The target is a phosphoesterase from Petrotogaceae.

Target sequence: MKLAIISDTHGSLFYFEKAYKYLKEADRVIHLGDYLYHGPRNPLPEGYNPMELSKKLNEFKRKTFITGNCDSQIDMKLLNIPEPVPYAVESYGSFNFFFTHGWNPTIEDAENLAKKYKCQFLIHGHTHIPKFEEKEDITIINPGSVSLPKNNTPHSILIVEINDSIKFEFIDIIKDEKYELK

Starting binder sequence: MSLEEKLKRMEDAGLKVVHYEENIYISGKRPDSDEWEVIMRVDEDGVFSVLATADESDIDKLADAIN

Co-folded model of the target and the binder:
């Protein structure tokens, strides 16, 4: 089982197209929110084209799409998601995943909720900064932003390979290679 | 555990499970009324989505059912 996990595309068709080769080879695409709107605190990302990005996102059949803080009801309807999805709980092999954006619920509230669902992994976006934090009871992960990375981090996605074990790989989509977090 | 087993556990915990169109809706009963509120949707791929109407008691029931 291969998951492709992305977040914070903010309407950039240009950066999304650089990720697309990884997404089309995955068994399931997870998007953690902030799909189409650049957001009032962000610059317009290169290749800002929300309509064409929405069409590309709608091509995926096996997907989990989480609602972020920049996602209006209209934007979500364009993505064929009529109700907000604040988080999702999914099981792959023996592993439970908690997917959320990181705005509402907050990361702190999401962690408490993920523990109630006995998740080993909490995966979130929002901050635009890749993260892999192993805690006693749960591992907290952020794929980074496809389009608007912060703190001089790569334009980033996360690939997860799941079989008898689990493997996490962060991908720099500009350099087209795996990378290690600092 | 299969989706059907998880749904059975939700019903046994007092939640209401309704199949409607391509989705499954789980409702919890409010403690101080006879009203049912939809608290979770399961899509056609079996992905759970907890709705903003879920309270802490309903979340505990859901978490116990899926584990």
């Amino acid at each position: 089982m291969k998951l492709a996990i992305i977040s914070d595309t903010h309407g950039s068709l240009f950066y999304f197209e650089k990720a697309y080769k990884y997404l089309k080879e995955a068994d399931r695409v997870i998007h953690l929110g902030d799909y189409l709107y650049h957001g009032p605190r962000n610059p317009l990302p290169e290749g800002y084209n929300p309509m064409e990005l929405s069409k590309k996102l709608n091509e995926f059949k096996r997907k989990t799409f989480i609602t972020g803080n920049c996602d209006s009801q209209i934007d979500m309807k364009l993505l064929n998601i009529p109700e907000p999805v604040p988080y999702a709980v999914e099981s792959y092999g023996s592993f439970n995943f908690f997917f959320t954006h990181g705005w509402n619920p907050t990361i702190e509230d999401a962690e408490n909720l993920a523990k109630k669902y006995k998740c080993q992994f909490l995966i979130h976006g929002h901050t635009h900064i890749p993260k892999f934090e192993e805690k006693e009871d749960i591992t907290i992960i952020n794929p980074g932003s496809v389009s608007l990375p912060k703190n001089n981090t790569p334009h980033s996605i996360l690939i997860v390979e799941i079989n008898d074990s689990i493997k996490f790989e962060f991908i720099d989509i500009i350099k087209d290679e795996k990378y290690e977090l600092k | 555990m299969s989706l059907e087993e998880k749904l059975k556990r939700m019903e046994d915990a007092g939640l209401k499970v309704v199949h409607y169109e391509e989705n499954i809706y789980i409702s919890g009963k409010r403690p101080d009324s006879d009203e049912w509120e939809v608290i979770m949707r399961v899509d056609e791929d079996g992905v759970f989505s907890v709705l903003a109407t879920a309270d802490e008691s309903d979340i505990d029931k859901l978490a116990d059912a899926i584990n």

All structures and changes in binding described here are computed predictions, and none is a measurement.

## Mutant 1: D60K

D60, in the binder's second helix, only grazes target K116. D60K reverses its charge.

The mutant ranks about level with the starting design, which remains the baseline. K60 makes no lasting contact with the target, and binder I59 loses its contact with target L113. A lysine near K116 might be expected to repel it, but a long, flexible side chain can probably turn away into solvent.

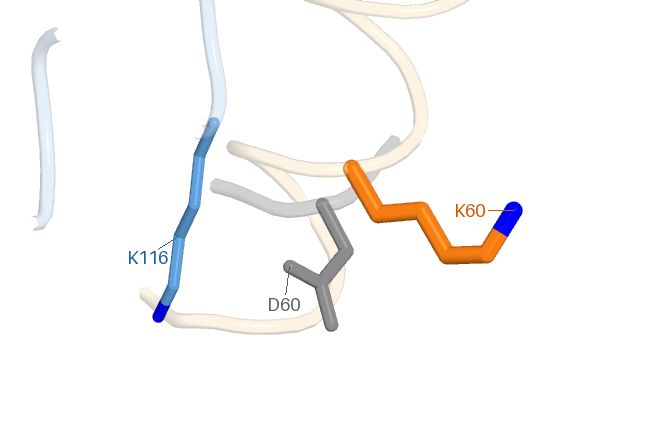
D60K near target K116, with the old side chain in gray, the new one in orange and target residues in blue. Only one of the repeated predictions is pictured each time, with dashes for its possible hydrogen bonds; the description keeps to bonds found in a majority of the models.

## Mutant 2: A52P

A52 sits in the loop just after the binder's fourth strand and has no consistent contact with the target.

With A52P, predicted affinity rises sharply, and this mutant becomes the baseline. P52 rests against target P84 and P86. Along the strand, binder S49 now touches target V85, and binder V50 forms a backbone hydrogen bond with target Y87, while the salt bridge from binder E56 to target K116 is lost. Proline offers a nonpolar ring and restricts its own backbone, so it probably both fits the two target prolines and holds the strand in position to pair.

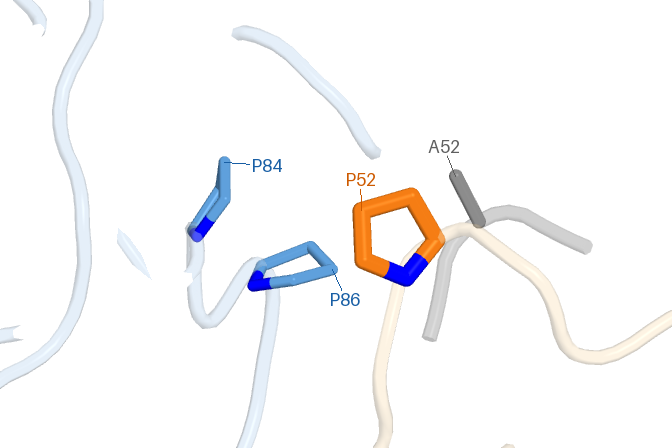
A52P beside target P84 and P86.

## Mutant 3: D43E/A63I

D43, on the binder's third strand, forms a salt bridge with target R28 in the baseline. A63, in the second helix, lies against target K116 and Y117. Both replacements enlarge the side chain while keeping its character.

The pair scores far below the baseline and is dropped. The mutant cannot be placed reliably on the target, so there are no new contacts to read. A longer acid could misalign the salt bridge, or isoleucine could crowd the helix contact, but this mutant cannot separate the two.

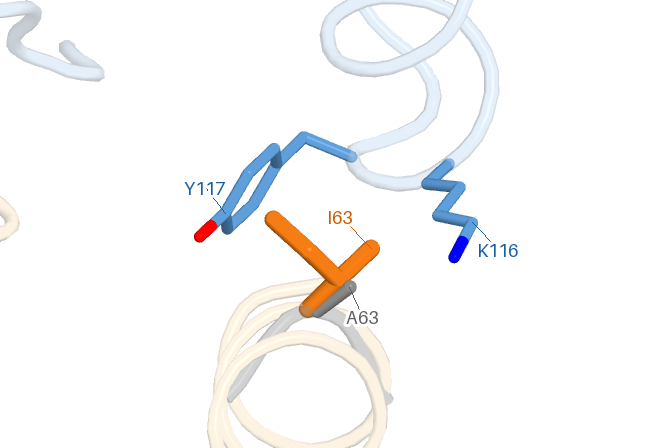
A63I with target K116 and Y117, the mutant overlaid on the baseline's pose.

## Mutant 4: G28A/F48Y

Binder G28, on the second strand, makes no lasting target contact. F48, on the fourth strand, shares a backbone hydrogen bond with target V89.

This mutant ranks better, and both replacements are carried forward. Y48 keeps the backbone bond and also leans against V89, while A28 stays out of contact. Elsewhere, binder R41 gains a salt bridge with target E83, and binder N67 a hydrogen bond to the backbone of target K116. The gain could come from the added contact at 48, or from alanine steadying a strand where glycine allowed more motion. Neither replacement can be credited alone.

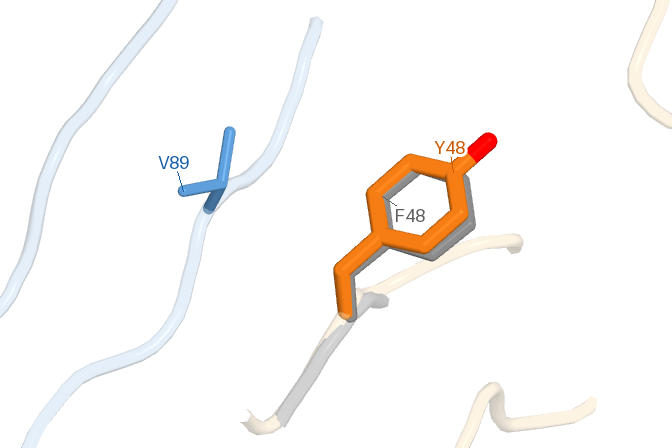
F48Y next to target V89.

## Mutant 5: L51W/I66V

L51, on the binder's fourth strand, lies against target E83. I66, near the end of the second helix, touches target Y117. The first replacement adds a bulky ring system and the second removes one carbon.

Predicted affinity falls steeply, and the baseline stands. W51 and V66 keep the same partners, but the salt bridge between binder R41 and target E83 disappears. Tryptophan may crowd that pair, and valine may cover Y117 less well and suit a helix less. The contacts explain little of so large a drop, and either replacement could be responsible.

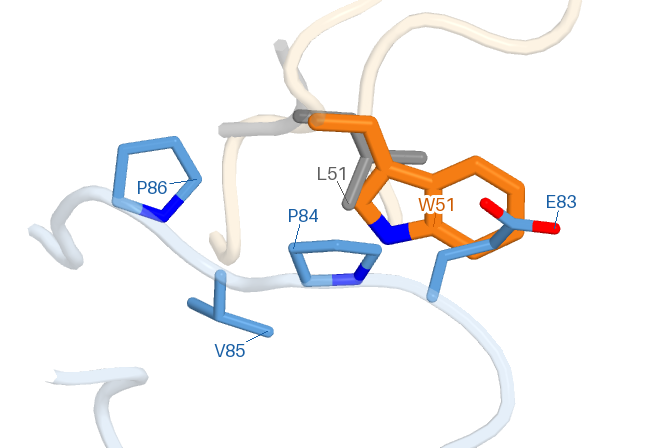
L51W beside target E83, P84, V85 and P86.

## Mutant 6: D55N

D55 is in the loop leading into the binder's second helix, without a regular partner on the target. D55N removes its charge and keeps nearly the same shape.

The replacement is predicted to be harmless but brings no gain, so it is not kept. N55 also stays clear of the target, which probably explains why the charge matters little.

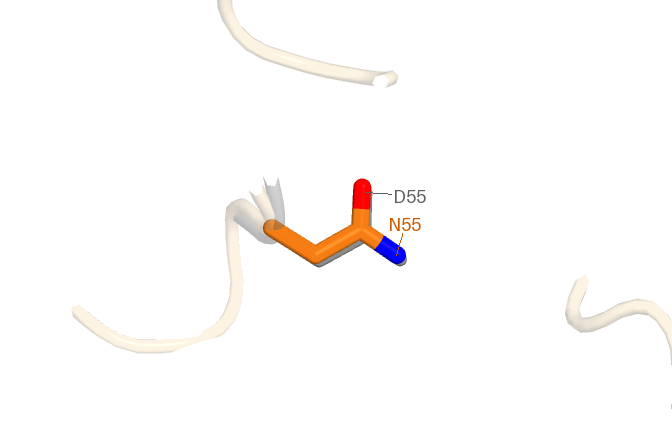
D55N, with no target residue near enough to be drawn.

## Mutant 7: S49Y

S49, in the middle of the binder's fourth strand, touches only target V85.

S49Y scores above the baseline and takes its place. Y49 lies against target T64, V85 and A88, and hydrogen-bonds to target R28 and the backbone of target K63. Serine apparently leaves this space unfilled. The tyrosine ring can cover the nearby surface, while its hydroxyl reaches polar groups farther off.

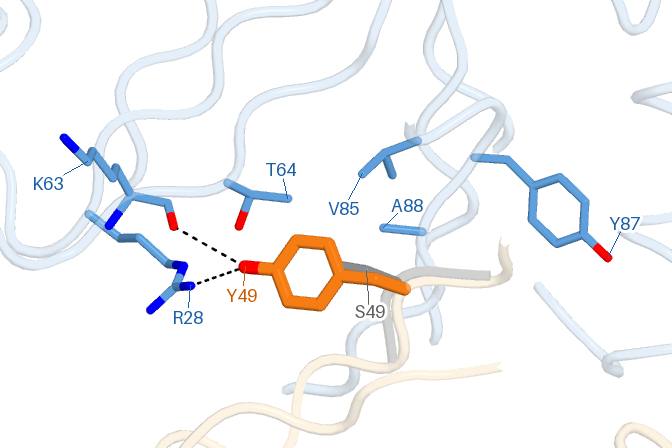
S49Y among target R28, K63, T64, V85, Y87 and A88.

## Mutant 8: L51F

Binder L51 still rests against target E83, and L51F tests a single aromatic ring there.

The ranking is essentially unchanged, and leucine stays. F51 touches E83 as before and finds no new partner. The position seems to tolerate some added bulk without rewarding it. That leaves mutant 5 unresolved, since tryptophan is larger still and came with I66V.

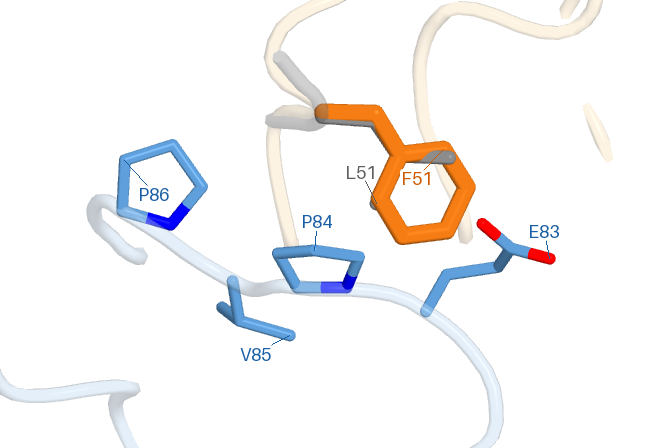
L51F beside target E83, P84, V85 and P86.

## Mutant 9: V47P/Y48F

These residues are neighbours on the binder's fourth strand. V47 contacts target E90, and Y48 both touches target V89 and hydrogen-bonds to its backbone.

The mutant ranks worse and is set aside. P47 touches target R28 as well as E90, F48 keeps only the backbone bond, and binder R41 picks up a contact with target P82. Three polar links break: binder D43 and Y49 both lose target R28, and binder D45 loses target R62. Proline lacks a backbone NH and fits poorly within most strands, so it may distort this region, although Y48F cannot yet be excluded as a cause.

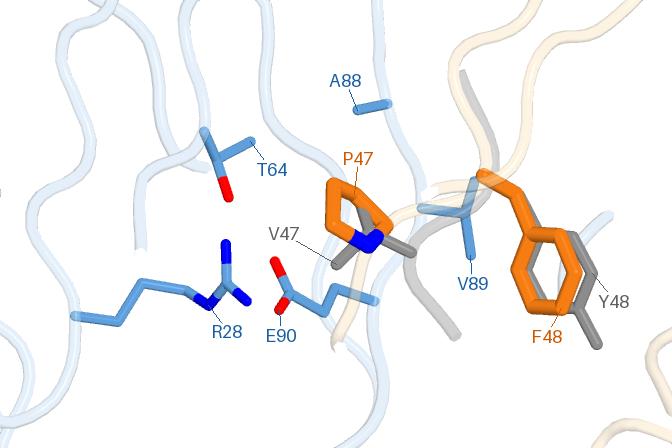
V47P/Y48F with target R28, T64, A88, V89 and E90.

## Mutant 10: E56Q

E56, early in the binder's second helix, has had no stable target contact since A52P. E56Q exchanges its acid for an amide.

Predicted affinity holds level, and the baseline is unchanged. Q56 just brushes target K116. With the original salt bridge already gone, the charge probably has little left to contribute.

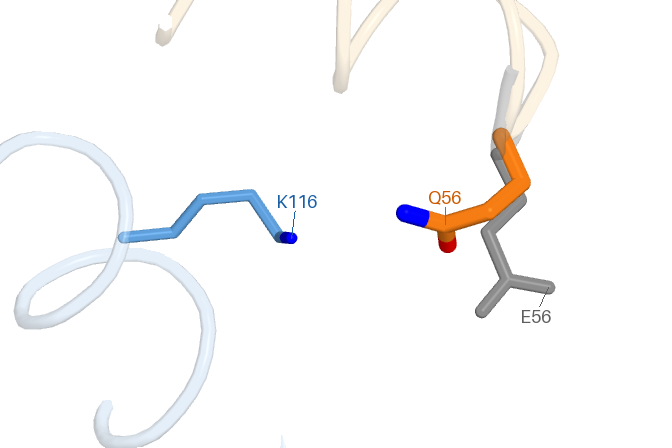
E56Q near target K116.

## Mutant 11: G46S

G46, at the start of the binder's fourth strand, has no regular contact with the target.

G46S scores about the same as the baseline and is not adopted. S46 makes only glancing contact with target V89. There appears to be room for a small side chain, but little for it to gain.

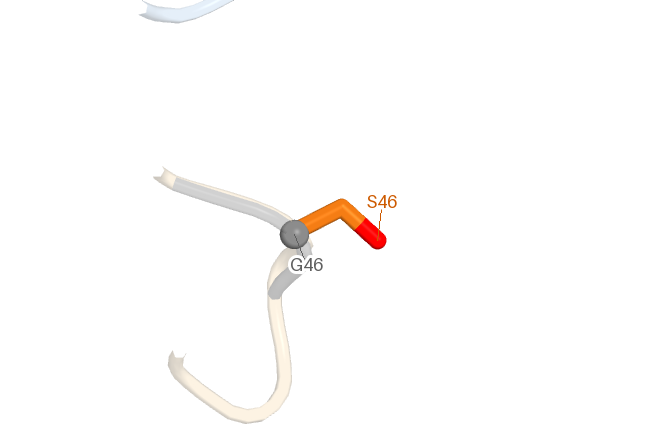
G46S, with no target residue within drawing range.

## Mutant 12: I59F

I59, in the binder's second helix, fits against L113 and Y117 on a target helix.

I59F is predicted to be harmful, so isoleucine is retained. F59 touches target L113 and K116 but no longer Y117. Binder N67 loses its hydrogen bond to the K116 backbone, while binder D45 gains a contact with target R28. The larger, rigid ring probably shifts how the two helices meet, so extra nonpolar surface does not yield a better fit.

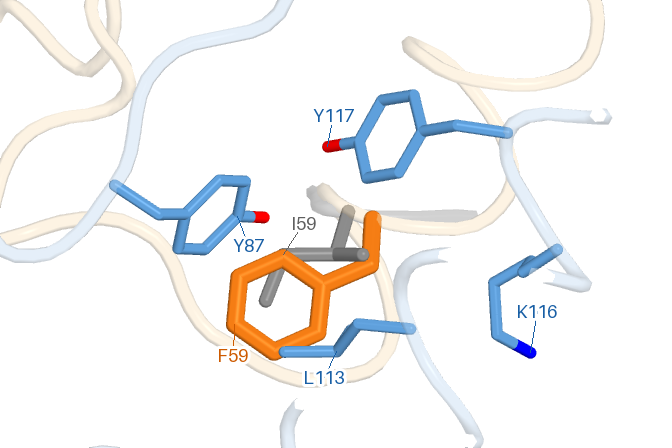
I59F among target Y87, L113, K116 and Y117.

## Mutant 13: A63I

Binder A63 lies against target K116 and Y117. Here A63I is tested by itself.

It ranks alongside the baseline and is not carried forward. I63 keeps both partners, but binder I59 loses target L113 and Y117, and binder D60 loses a salt bridge that it makes with K116 in the baseline. The bigger side chain may hold the helices slightly apart while making up the lost contact itself. This points to D43E as the likelier problem in mutant 3, though the baseline has changed since then.

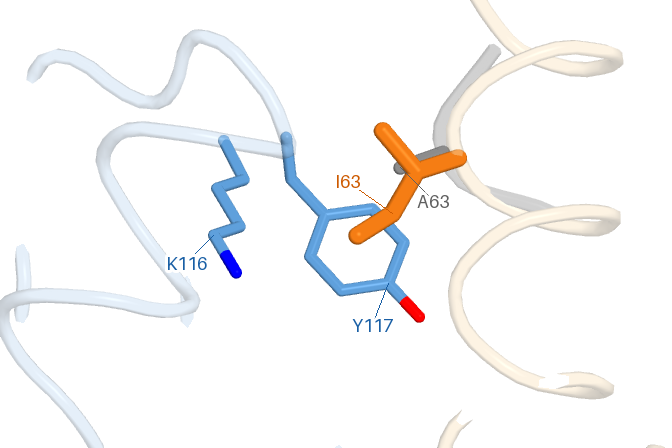
A63I against target K116 and Y117.

## Mutant 14: Y48F

Binder Y48 touches target V89 and pairs with its backbone. Y48F alone removes the hydroxyl and restores the starting residue.

The reversal is predicted to be neutral, and Y48 stays. F48 loses the side-chain contact but keeps the backbone bond, which is probably the more important of the two. The loss in mutant 9 therefore most likely comes from V47P. G28A may also have contributed to the gain in mutant 4, though it is never tested alone.

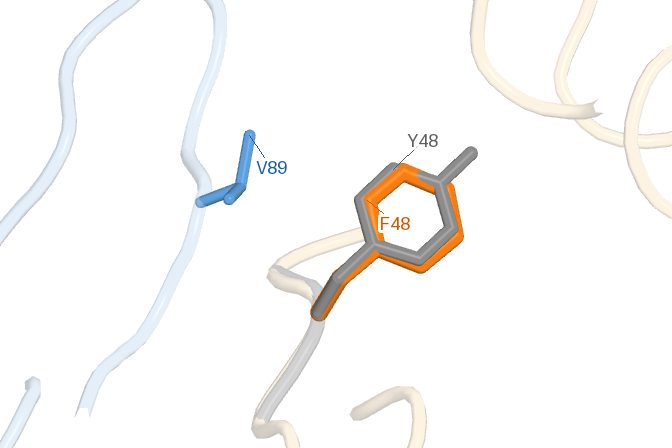
Y48F next to target V89.

## Mutant 15: D43R/I59T

Binder D43 forms a salt bridge with target R28, and binder I59 contacts target L113 and Y117. The replacements reverse the first residue's charge and make the second smaller and more polar.

The mutant scores below the baseline and is discarded. R43 has no lasting target contact, and T59 retains only Y117. Binder D45, Y49 and N67 also lose their polar links to target R62, R28 and K116, respectively. Placing one arginine near another probably disrupts the charged patch, and threonine may be too small to reach L113. Their separate costs are unknown.

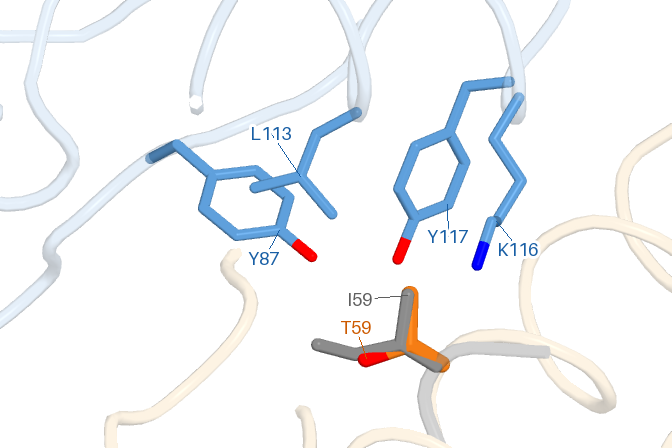
I59T among target Y87, L113, K116 and Y117.

## What the predictions favor

The best design is mutant 7, which carries G28A/F48Y/S49Y/A52P. It ranks far better than the start, and its interface is predicted with confidence.

Final binder sequence: MSLEEKLKRMEDAGLKVVHYEENIYISAKRPDSDEWEVIMRVDEDGVYYVLPTADESDIDKLADAIN

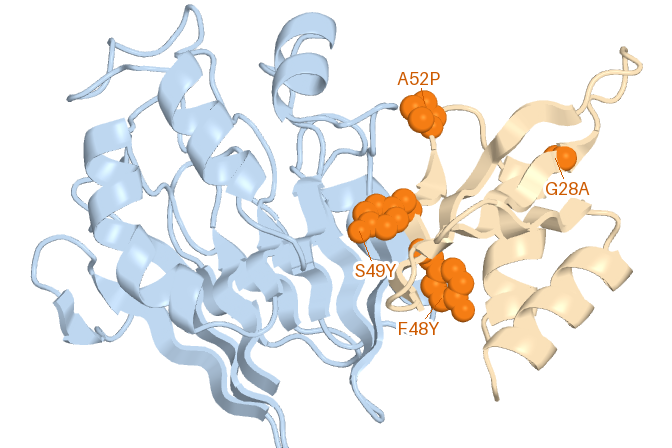
The final complex, with the target in pale blue, the binder in pale orange and the side chains that differ from the start as orange spheres.

The predictions favor a binder strand that pairs with the target's strand, through backbone bonds from binder 48 to target V89 and from binder V50 to target Y87. The clearest gains lie along this stretch: proline at 52 against target P84 and P86, and tyrosine at 49 covering target T64, V85 and A88 while bonding to R28 and the K63 backbone. Tyrosine and phenylalanine serve about equally at 48, as do leucine and phenylalanine at 51. Valine is favored over proline at 47, inside the strand.

Target R28 and R62 are best met by the aspartates at binder 43 and 45. Both mutants that alter D43 rank worse, although each carries a second replacement. On the helix side, the predictions favor isoleucine at binder 59 against target L113 and Y117, with A63 and I66 also on Y117 and N67 bonding to the K116 backbone. The charge changes tried at binder 55, 56 and 60 make little difference. The changes to avoid are phenylalanine at 59, proline at 47, and the pairs D43E/A63I, L51W/I66V and D43R/I59T.